The target is a cupin domain-containing protein from Paracoccaceae.

Target sequence: MDKPADAAPGASDPVTPGSGIVSRPAPERVVEGDPVFTTWEISEIPAATGFWSGTPGAHRMARDRRTWEQFLLLEGEIELTPEGGATVRHGAGAAVTIPAGFTGIWRTLSPVRKYDVTLAL

Starting nanobody, numbered sequentially rather than by an antibody scheme: DVQLVESGGGLVQAGGSLRLSCAASGFDFGSSNMYWGRQAPGKGREWVSGIIVRYDSIAYASSVKGRFTISRDNAKNTLYLQMNNLKPEDTALYYCVKSLSDLGGNIWLNDDLAYWGQGTQVTVSS

A model of the two together, with the target as the first chain:
């Protein structure tokens, strides 16, 4: 029964320790399938950081005008379709910015995992 | 100032239902993570359900999944918790909770990182 180690600055890997928080898109935002999310929190203030995973499916995003996110896609493939814009596909290794106020559709094509940072602008 | 005012608690028999409401003001309601927490007599605070704006998602504690439904009405700045099939172990003071970050931080009921209402008592008789 050990406390989490007091690690030097370094990685947090949700594959090894503990279970994350499981969630789903609100029903009215589901576009396709039954996507299920899991979140592992690293920090909360001044910026929200952590790992996130998602199963295949699609949901509608509506980010607040001050909410900016950048993520590194660690596994899997997604498509992002801005409202009124063209679909862009991203795979593992991509660093992607979701600009503040973004609206559109997130589609998870295969099981994905990402590291993300969310800032208040 | 942030204000969170819960209502809808009361005494109900096991198997019954209640709907809690939280009237919110003083912040951008639709852009904030909102949670329900509870504290049973003699126990610590426990998260119950949350709307996680950052990931466009909803989460439930395993003890209430399938029985409780969280929702919000952004036009009325109101958070709801529909509680069905209530059990005596659901007896608790229920709190409406807003994360300190207005922008979708990963806040899991850390007292130092959240605003809490005064609570509404739910008592489930056997």
């Amino acid at each position: 029964m050990d406390k989490p180690a007091d690690a030097a600055p370094g990685a947090s890997d949700p594959v090894t320790p503990g279970s994350g928080i499981v969630s789903r898109p609100a029903p009215e935002r589901v576009v396709e399938g039954d996507p299920v999310f899991t979140t592992w929190e690293i920090s909360e203030i001044p910026a929200a950081t952590g790992f996130w995973s998602g199963t295949p499916g699609a949901h509608r995003m509506a980010r607040d005008r001050r909410t900016w996110e950048q993520f590194l896609l660690l596994e899997g493939e997604i498509e992002l379709t801005p409202e009124g814009g063209a679909t862009v596909r991203h795979g593992a290794g991509a660093a992607v910015t979701i600009p503040a106020g973004f609206t559109g559709i997130w589609r998870t094509l295969s099981p994905v995992r990402k590291y993300d940072v969310t800032l208040a602008l | 100032d942030v204000q969170l005012v819960e209502s809808g608690g009361g005494l109900v028999q096991a198997g019954g239902s209640l709907r809690l409401s939280c009237a919110a003001s003083g912040f951008d309601f639709g852009s904030s993570n909102m949670y329900w927490g509870r504290q049973a007599p003699g126990k610590g605070r426990e998260w119950v359900s949350g709307i996680i704006v950052r990931y466009d998602s909803i989460a439930y504690a395993s003890s209430v999944k399938g029985r409780f439904t969280i929702s919000r009405d952004n036009a009325k700045n109101t958070l709801y918790l529909q509680m069905n099939n209530l059990k005596p172990e659901d007896t608790a003071l229920y709190y409406c909770v807003k994360s300190l970050s207005d922008l979708g931080g990963n806040i899991w009921l850390n007292d130092d990182l959240a605003y809490w209402g005064q609570g509404t008592q739910v008592t489930v008789s056997s």

All structures and changes in binding described here came from computer prediction, and none was measured at the bench.

## Round 1: D56E

The first edit, D56E, lengthened an acidic side chain in the nanobody's CDR2 by one carbon. The original aspartate formed salt bridges with the target's R29 and R63 and rested against H59 and M61.

The design was predicted to bind more tightly. Glutamate kept both salt bridges, packed against target M61, A62 and R63, and hydrogen bonded to the backbone of A62 and R63. Its extra reach probably let it engage this loop while still pairing with the arginines. Elsewhere, binder S31 lost touch with target D64, and binder R54 lost a hydrogen bond to the backbone of target A48. The E56 variant became the working design.

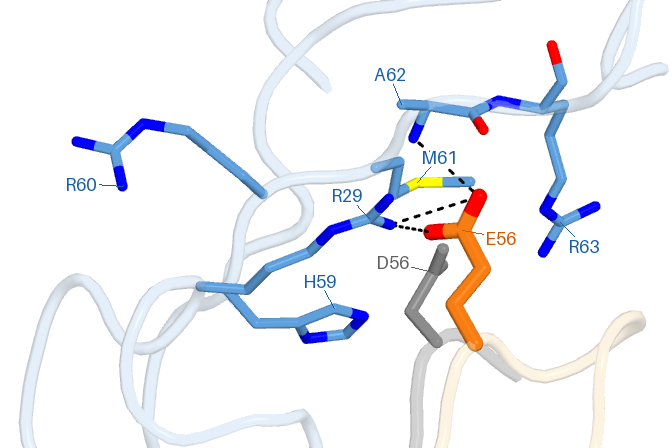
D56E beside target R29, M61, A62 and R63, with the old side chain in gray, the new one in orange and target residues in blue. Dashes in these pictures mark polar contacts in a single prediction; the text counts only contacts that most of the models share.

## Round 2: S57W/L103Y

S57W/L103Y put large aromatic rings into CDR2 and CDR3. Binder S57 had hydrogen bonded to target S23 and packed against F37, while binder L103 lay on a nonpolar patch formed by target A47, A48, L119 and A120.

Predicted affinity fell sharply, and the model could no longer place the nanobody with confidence. Either ring may have been too bulky for a spot that suited a smaller residue, but the two effects could not be separated. Both edits were dropped.

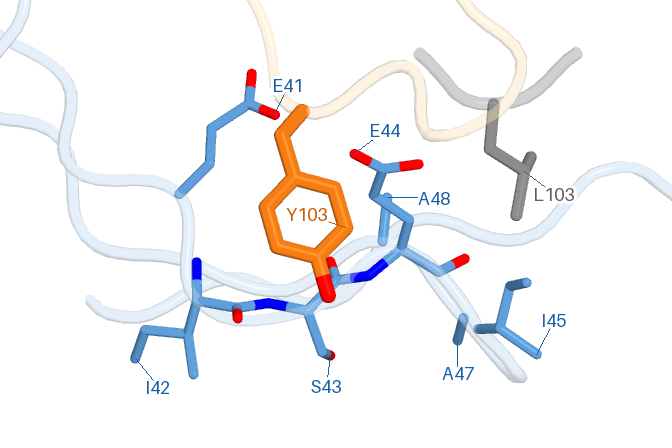
L103Y near target E44, I45, A47 and A48, with the variant overlaid on the earlier design's pose.

## Round 3: R54L

R54L replaced a long, positively charged CDR2 side chain with a branched hydrocarbon. The arginine made a salt bridge with target D116, hydrogen bonded to T118, and packed against A48 and T118. It also had a backbone hydrogen bond with target R63.

This edit was predicted to be severely damaging, leaving no reliable pose to inspect. Leucine can pack, but its side chain can neither balance the charge of D116 nor donate a hydrogen bond. Those polar interactions were probably central to anchoring the loop, and the working design kept R54.

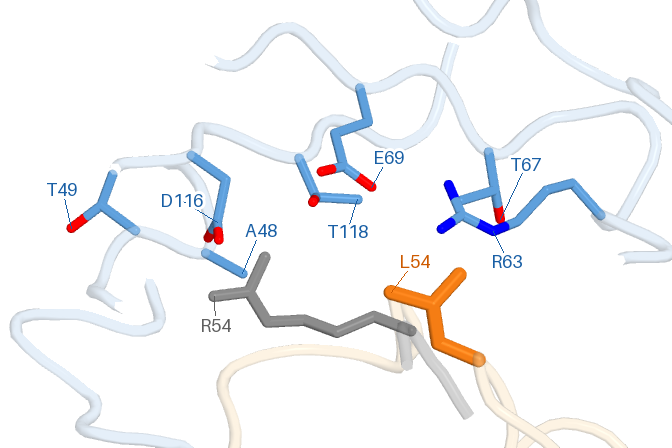
R54L among target A48, R63, D116 and T118.

## Round 4: I58L

I58L moved the branch point of a CDR2 side chain without changing its size. The isoleucine packed against target A26, and its backbone hydrogen bonded to the backbone of target R24.

The swap was computed to be favorable. Leucine made the same contacts, so the local picture did not explain the gain. There were shifts elsewhere: binder R54 regained its bond to the A48 backbone and packed on T49 instead of T118, while in CDR3, L103 lost contact with target L119 and N106 lost a backbone hydrogen bond with target E44. L58 was carried forward.

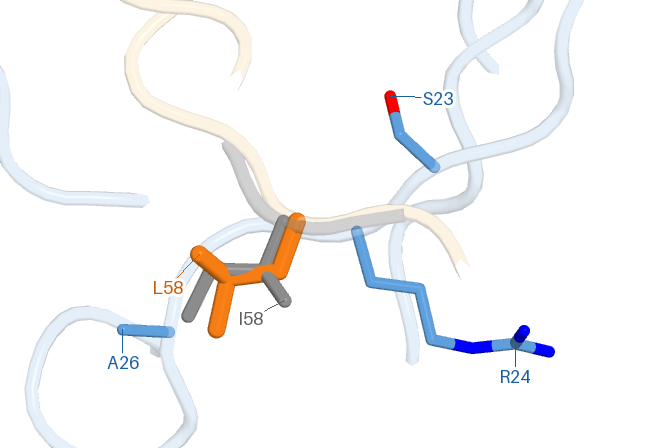
I58L next to target S23, R24 and A26.

## Round 5: S31L/G105S

S31L/G105S changed one residue in CDR1 and one in CDR3. In the working design, S31 had no consistent contact with the target, and G105 only grazed target E41.

Predicted affinity rose. L31 packed against target D64 and R66, whereas S105 merely brushed target I21. Binder R54 also recovered its packing on T118. Even charged residues have hydrocarbon stretches that a leucine can lean on, so the new CDR1 contact was a plausible contributor, although neither edit was tested alone. Both joined the working design.

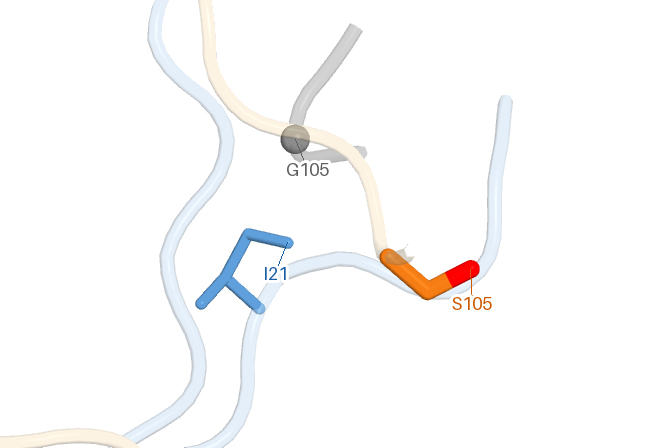
G105S near target I21, with the previous binder overlaid on the new pose.

## Round 6: N106S

N106S shortened a polar side chain in CDR3. At this stage the asparagine made no lasting contact with the target.

The edit was predicted to be tolerated, with binding essentially unchanged. Serine formed side-chain and backbone hydrogen bonds with target E41, yet these brought no clear benefit. Such bonds may do little more than replace the ones both partners already make with water. The working design retained N106.

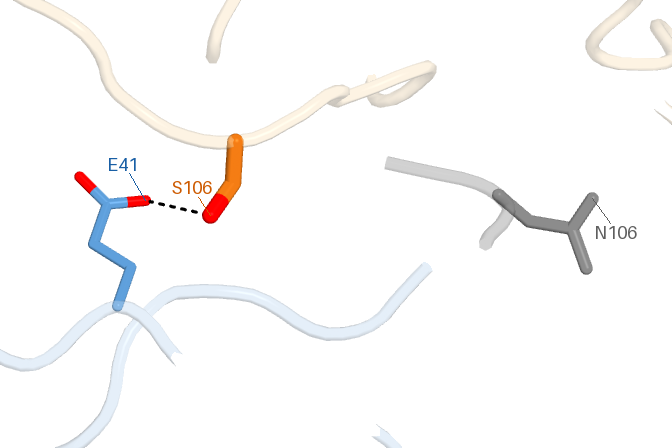
N106S beside target E41, with the previous binder superimposed on the new pose.

## Round 7: Y55L

Y55L exchanged an aromatic CDR2 residue for an aliphatic one. The tyrosine lay against T39, W52 and D116 on the target's strands and hydrogen bonded to D116.

The variant was predicted to bind far worse, and no trustworthy complex emerged. Leucine offers neither a flat ring nor a hydrogen-bonding group, so this site probably needed more than hydrophobic bulk. Y55 stayed.

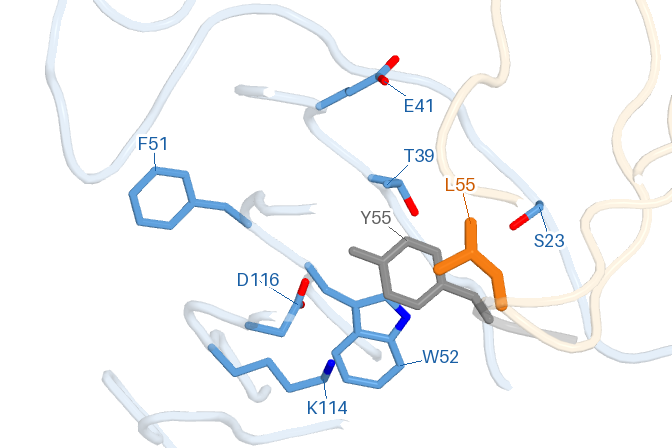
Y55L among target T39, W52, K114 and D116.

## Round 8: L31A/R54M

L31A/R54M trimmed the CDR1 leucine and put a flexible, uncharged residue at position 54. L31 had packed on target D64 and R66. R54 now formed salt bridges with target E41 and D116, hydrogen bonded to T118 and to the backbone of A48 and T49, and packed against A48, T49 and T118.

The pair was computed to be strongly unfavorable, with no dependable binding pose. Methionine has much of arginine's length but lacks its charged, hydrogen-bonding tip. Given the result with R54L, losing that tip was the likelier cause, though L31A may have added to the harm. Neither edit was kept.

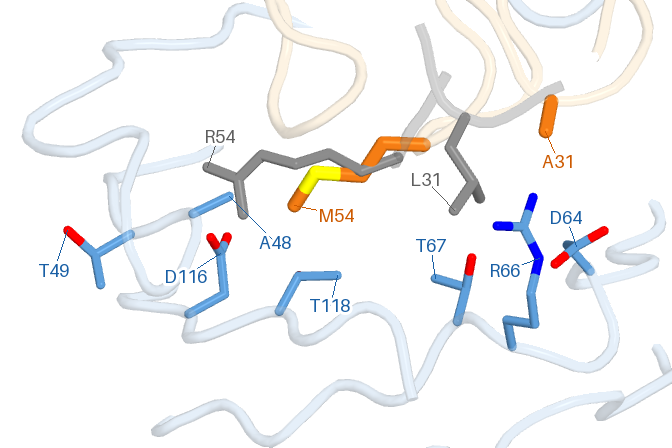
L31A/R54M with target A48, T49, D64, R66, D116 and T118.

## Round 9: Y55H/S57G/L100Q

Y55H/S57G/L100Q combined two CDR2 edits with one in CDR3. Y55 still sat against target T39, W52 and D116, hydrogen bonding to the last. S57 bonded to target S23 and packed on R24 and F37, while L100 only skimmed target E44.

Predicted affinity stayed about level. Histidine preserved the tyrosine's packing and hydrogen bonded to both T39 and D116, and binder I52 gained contact with T39. G57 kept only faint contact with the serine's former partners, and Q100 had no stable partner. Binder R54 lost its hydrogen bond to T118, and E56 its packing on A62.

Set beside Y55L, this suggested that position 55 needed a flat ring able to hydrogen bond, rather than tyrosine specifically. Gains and losses among the three edits may also have cancelled. The working design was left as it was.

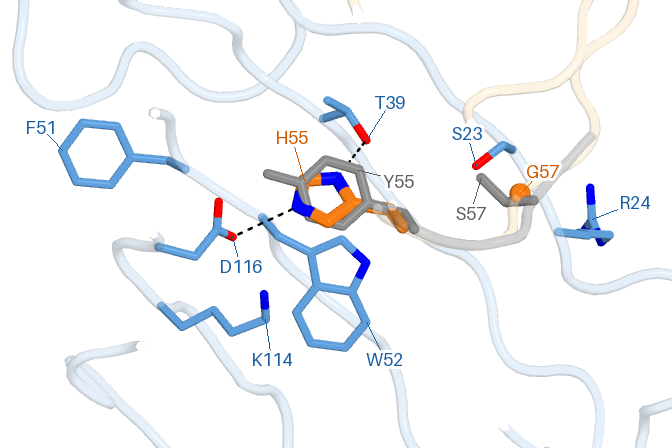
Y55H/S57G with target S23, R24, T39, W52 and D116.

## Round 10: N33Y/L58F

N33Y/L58F introduced aromatic residues into CDR1 and CDR2. N33 had no persistent target contact. L58 packed on target A26 and paired backbone to backbone with R24.

The design was predicted to bind much more weakly. Y33 reached target I21, and F58 added contact with P25 while keeping the leucine's interactions, but the nanobody shifted on the target. Binder L31 moved from D64 and R66 over to A48, T118 and A120, and R54 lost its bond to the A48 backbone. One or both rings probably gained their contacts at the expense of the overall fit. The pair was discarded.

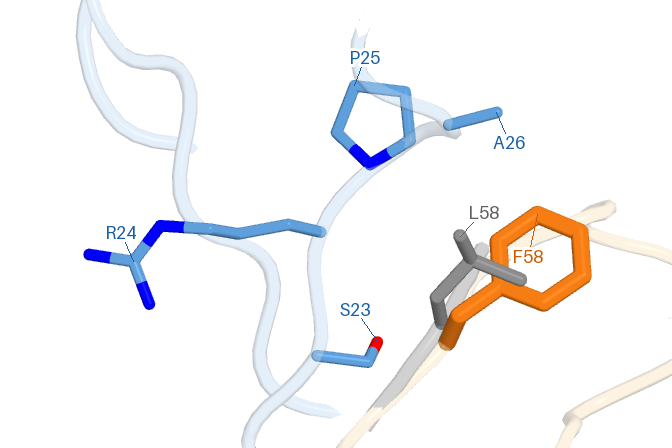
L58F alongside target R24, P25 and A26.

## Round 11: S101Y/I107F/D111N

S101Y/I107F/D111N added two aromatic rings to CDR3 and removed a negative charge. S101 was only just in touch with target E44, and neither I107 nor D111 contacted the target consistently.

Together the edits were predicted to be advantageous. Y101 packed against target E44 and I45, while F107 and N111 remained without steady partners. Other parts of the loop engaged too: L103 packed on target T67, W108 packed on I21, and S105 made a backbone hydrogen bond with E41. The tyrosine was the most visible explanation, but the other edits could have reshaped the loop or eased repulsion from this acidic surface. All three entered the working design.

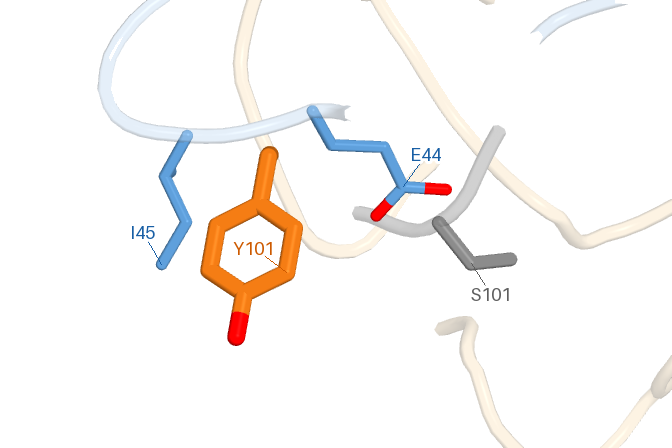
S101Y beside target E44 and I45, with the previous binder overlaid on the new pose.

## Round 12: Y101A

Y101A cut the new tyrosine back to a methyl group. Its ring had been lying against target E44 and I45.

Predicted affinity fell. Alanine still touched E44 but no longer reached I45. Binder S105 lost its backbone hydrogen bond with target E41, although R54 gained a salt bridge to that residue. As a single edit, this supported a real contribution from the tyrosine, probably through covering I45 and steadying CDR3. Y101 remained.

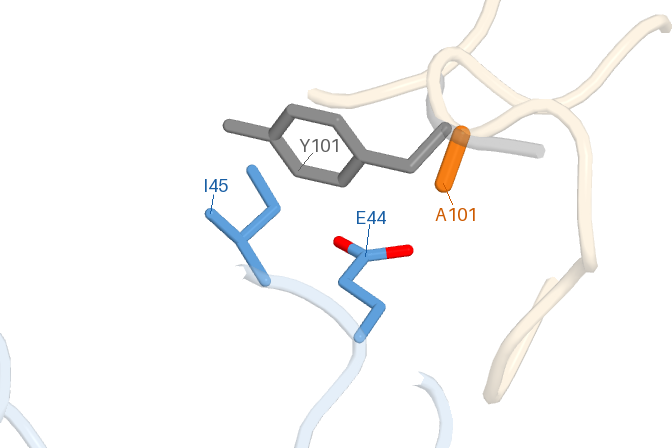
Y101A next to target E44 and I45.

## Round 13: Y55L

Y55L was tried again, now with the revised CDR3 in place. As before, the tyrosine packed on target T39, W52 and D116 and hydrogen bonded to D116.

The edit was predicted to be highly damaging, and the model again found no convincing pose. The added CDR3 contacts apparently could not make up for losing a polar ring at this site. The working design kept its tyrosine.

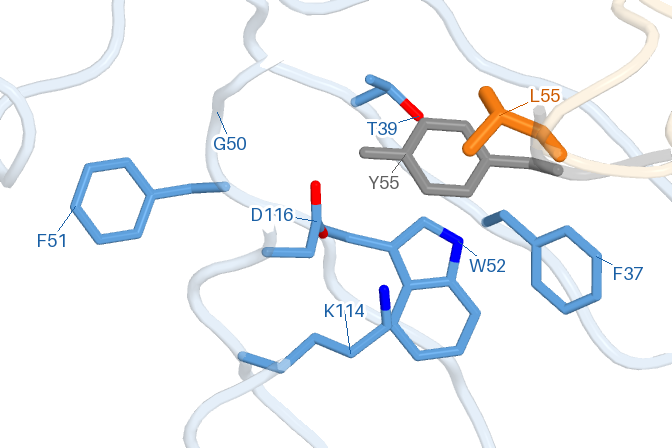
Y55L surrounded by target F37, T39, W52 and D116.

## Round 14: G104N/W108V

G104N/W108V enlarged one CDR3 residue and shrank another. G104 lay in glancing contact with target E41, E44 and A48, and W108 packed against target I21.

This variant was predicted to bind worse. Neither new residue held a contact with the target, the pose shifted, and binder L103 came away from target T67, T118 and A120. Valine may have been too short to stand in for tryptophan, or asparagine may have fitted poorly where glycine had been. The responsibility could not be assigned, and both edits were set aside.

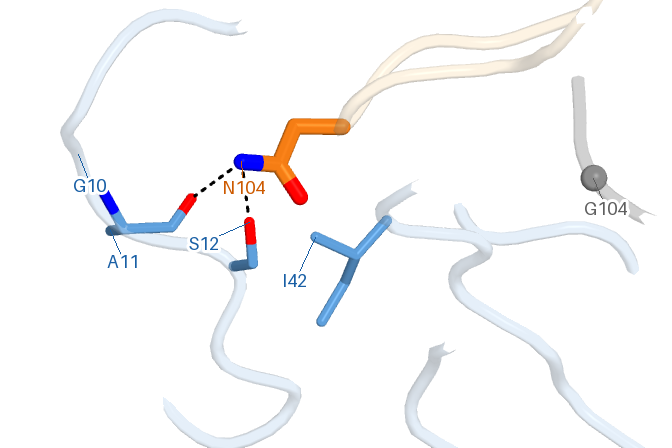
G104N with target G10, A11, S12 and I42, the previous binder superimposed on the new pose.

## Round 15: G104S/N106S

G104S/N106S placed serines on both sides of binder S105. G104 had only light contact with target E41, E44 and A48. N106, in the revised CDR3, now packed on E44 and made side-chain and backbone hydrogen bonds with it.

The pair was computed to be favorable. S104 hydrogen bonded to target E41 and E44 and packed on E44, while S106 and S105 both bonded to E41. Binder W108 moved from target I21 to a hydrogen bond with E44, and F107 took its place against I21. R54 lost its backbone hydrogen bond with target R63.

A run of small hydroxyl groups probably suited the two glutamates, since each can donate a hydrogen bond without much bulk. N106S alone had made no difference earlier, which pointed toward G104S or the combination, but the surrounding loop had changed since then. Both edits were kept.

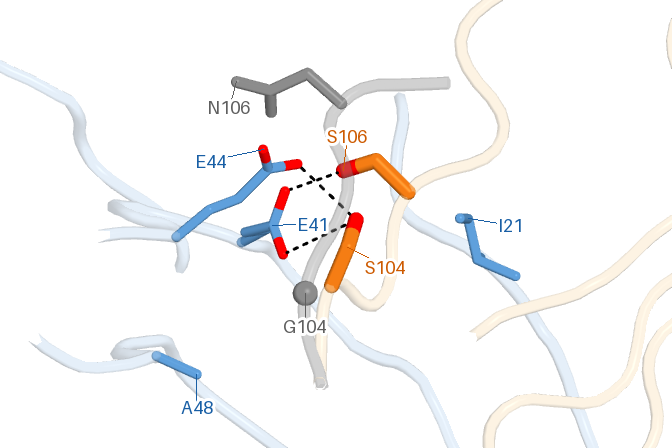
G104S/N106S with target I21, E41, E44 and A48.

## What the predictions favored

The design from round 15 was the best overall. It carried S31L/D56E/I58L/S101Y/G104S/G105S/N106S/I107F/D111N and was predicted to bind far better than the starting nanobody, with a confidently modelled interface.

Final sequence: DVQLVESGGGLVQAGGSLRLSCAASGFDFGLSNMYWGRQAPGKGREWVSGIIVRYESLAYASSVKGRFTISRDNAKNTLYLQMNNLKPEDTALYYCVKSLYDLSSSFWLNNDLAYWGQGTQVTVSS

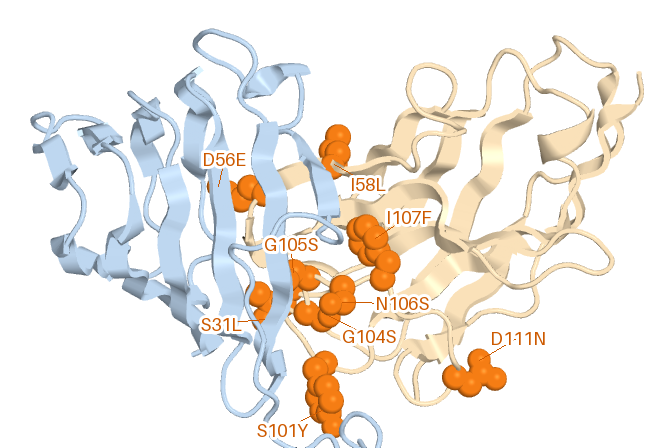
The final complex, with the target in pale blue, the binder in pale orange and side chains that differ from the start as orange spheres.

The predictions favored a CDR2 anchor built around target D116. Binder position 54 did best with arginine, which supplied a salt bridge and a backbone-directed hydrogen bond to A48. Position 55 called for a hydrogen-bonding ring against T39, W52 and D116, with tyrosine retained and histidine tolerated alongside other edits. Glutamate was preferred to aspartate at 56, facing target R29 and R63, and leucine to isoleucine at 58, where the backbone paired with target R24.

Around that anchor, the predictions favored tyrosine at binder position 101 over target E44 and I45, and small hydrogen-bond donors at 104 to 106 facing E41 and E44. Leucines at 31 and 103 packed on target D64 and R66 and on T118 and A120 respectively, while F107 covered I21, though none of these was tested alone.

The clearest things to avoid were nonpolar replacements at binder positions 54 and 55, followed by trimming Y101. Adding aromatic pairs at 57 and 103 or at 33 and 58 was also strongly disfavored, and G104N/W108V less so. New contacts did not always raise predicted affinity, and the designs that fared best added them while keeping the CDR2 anchor in place.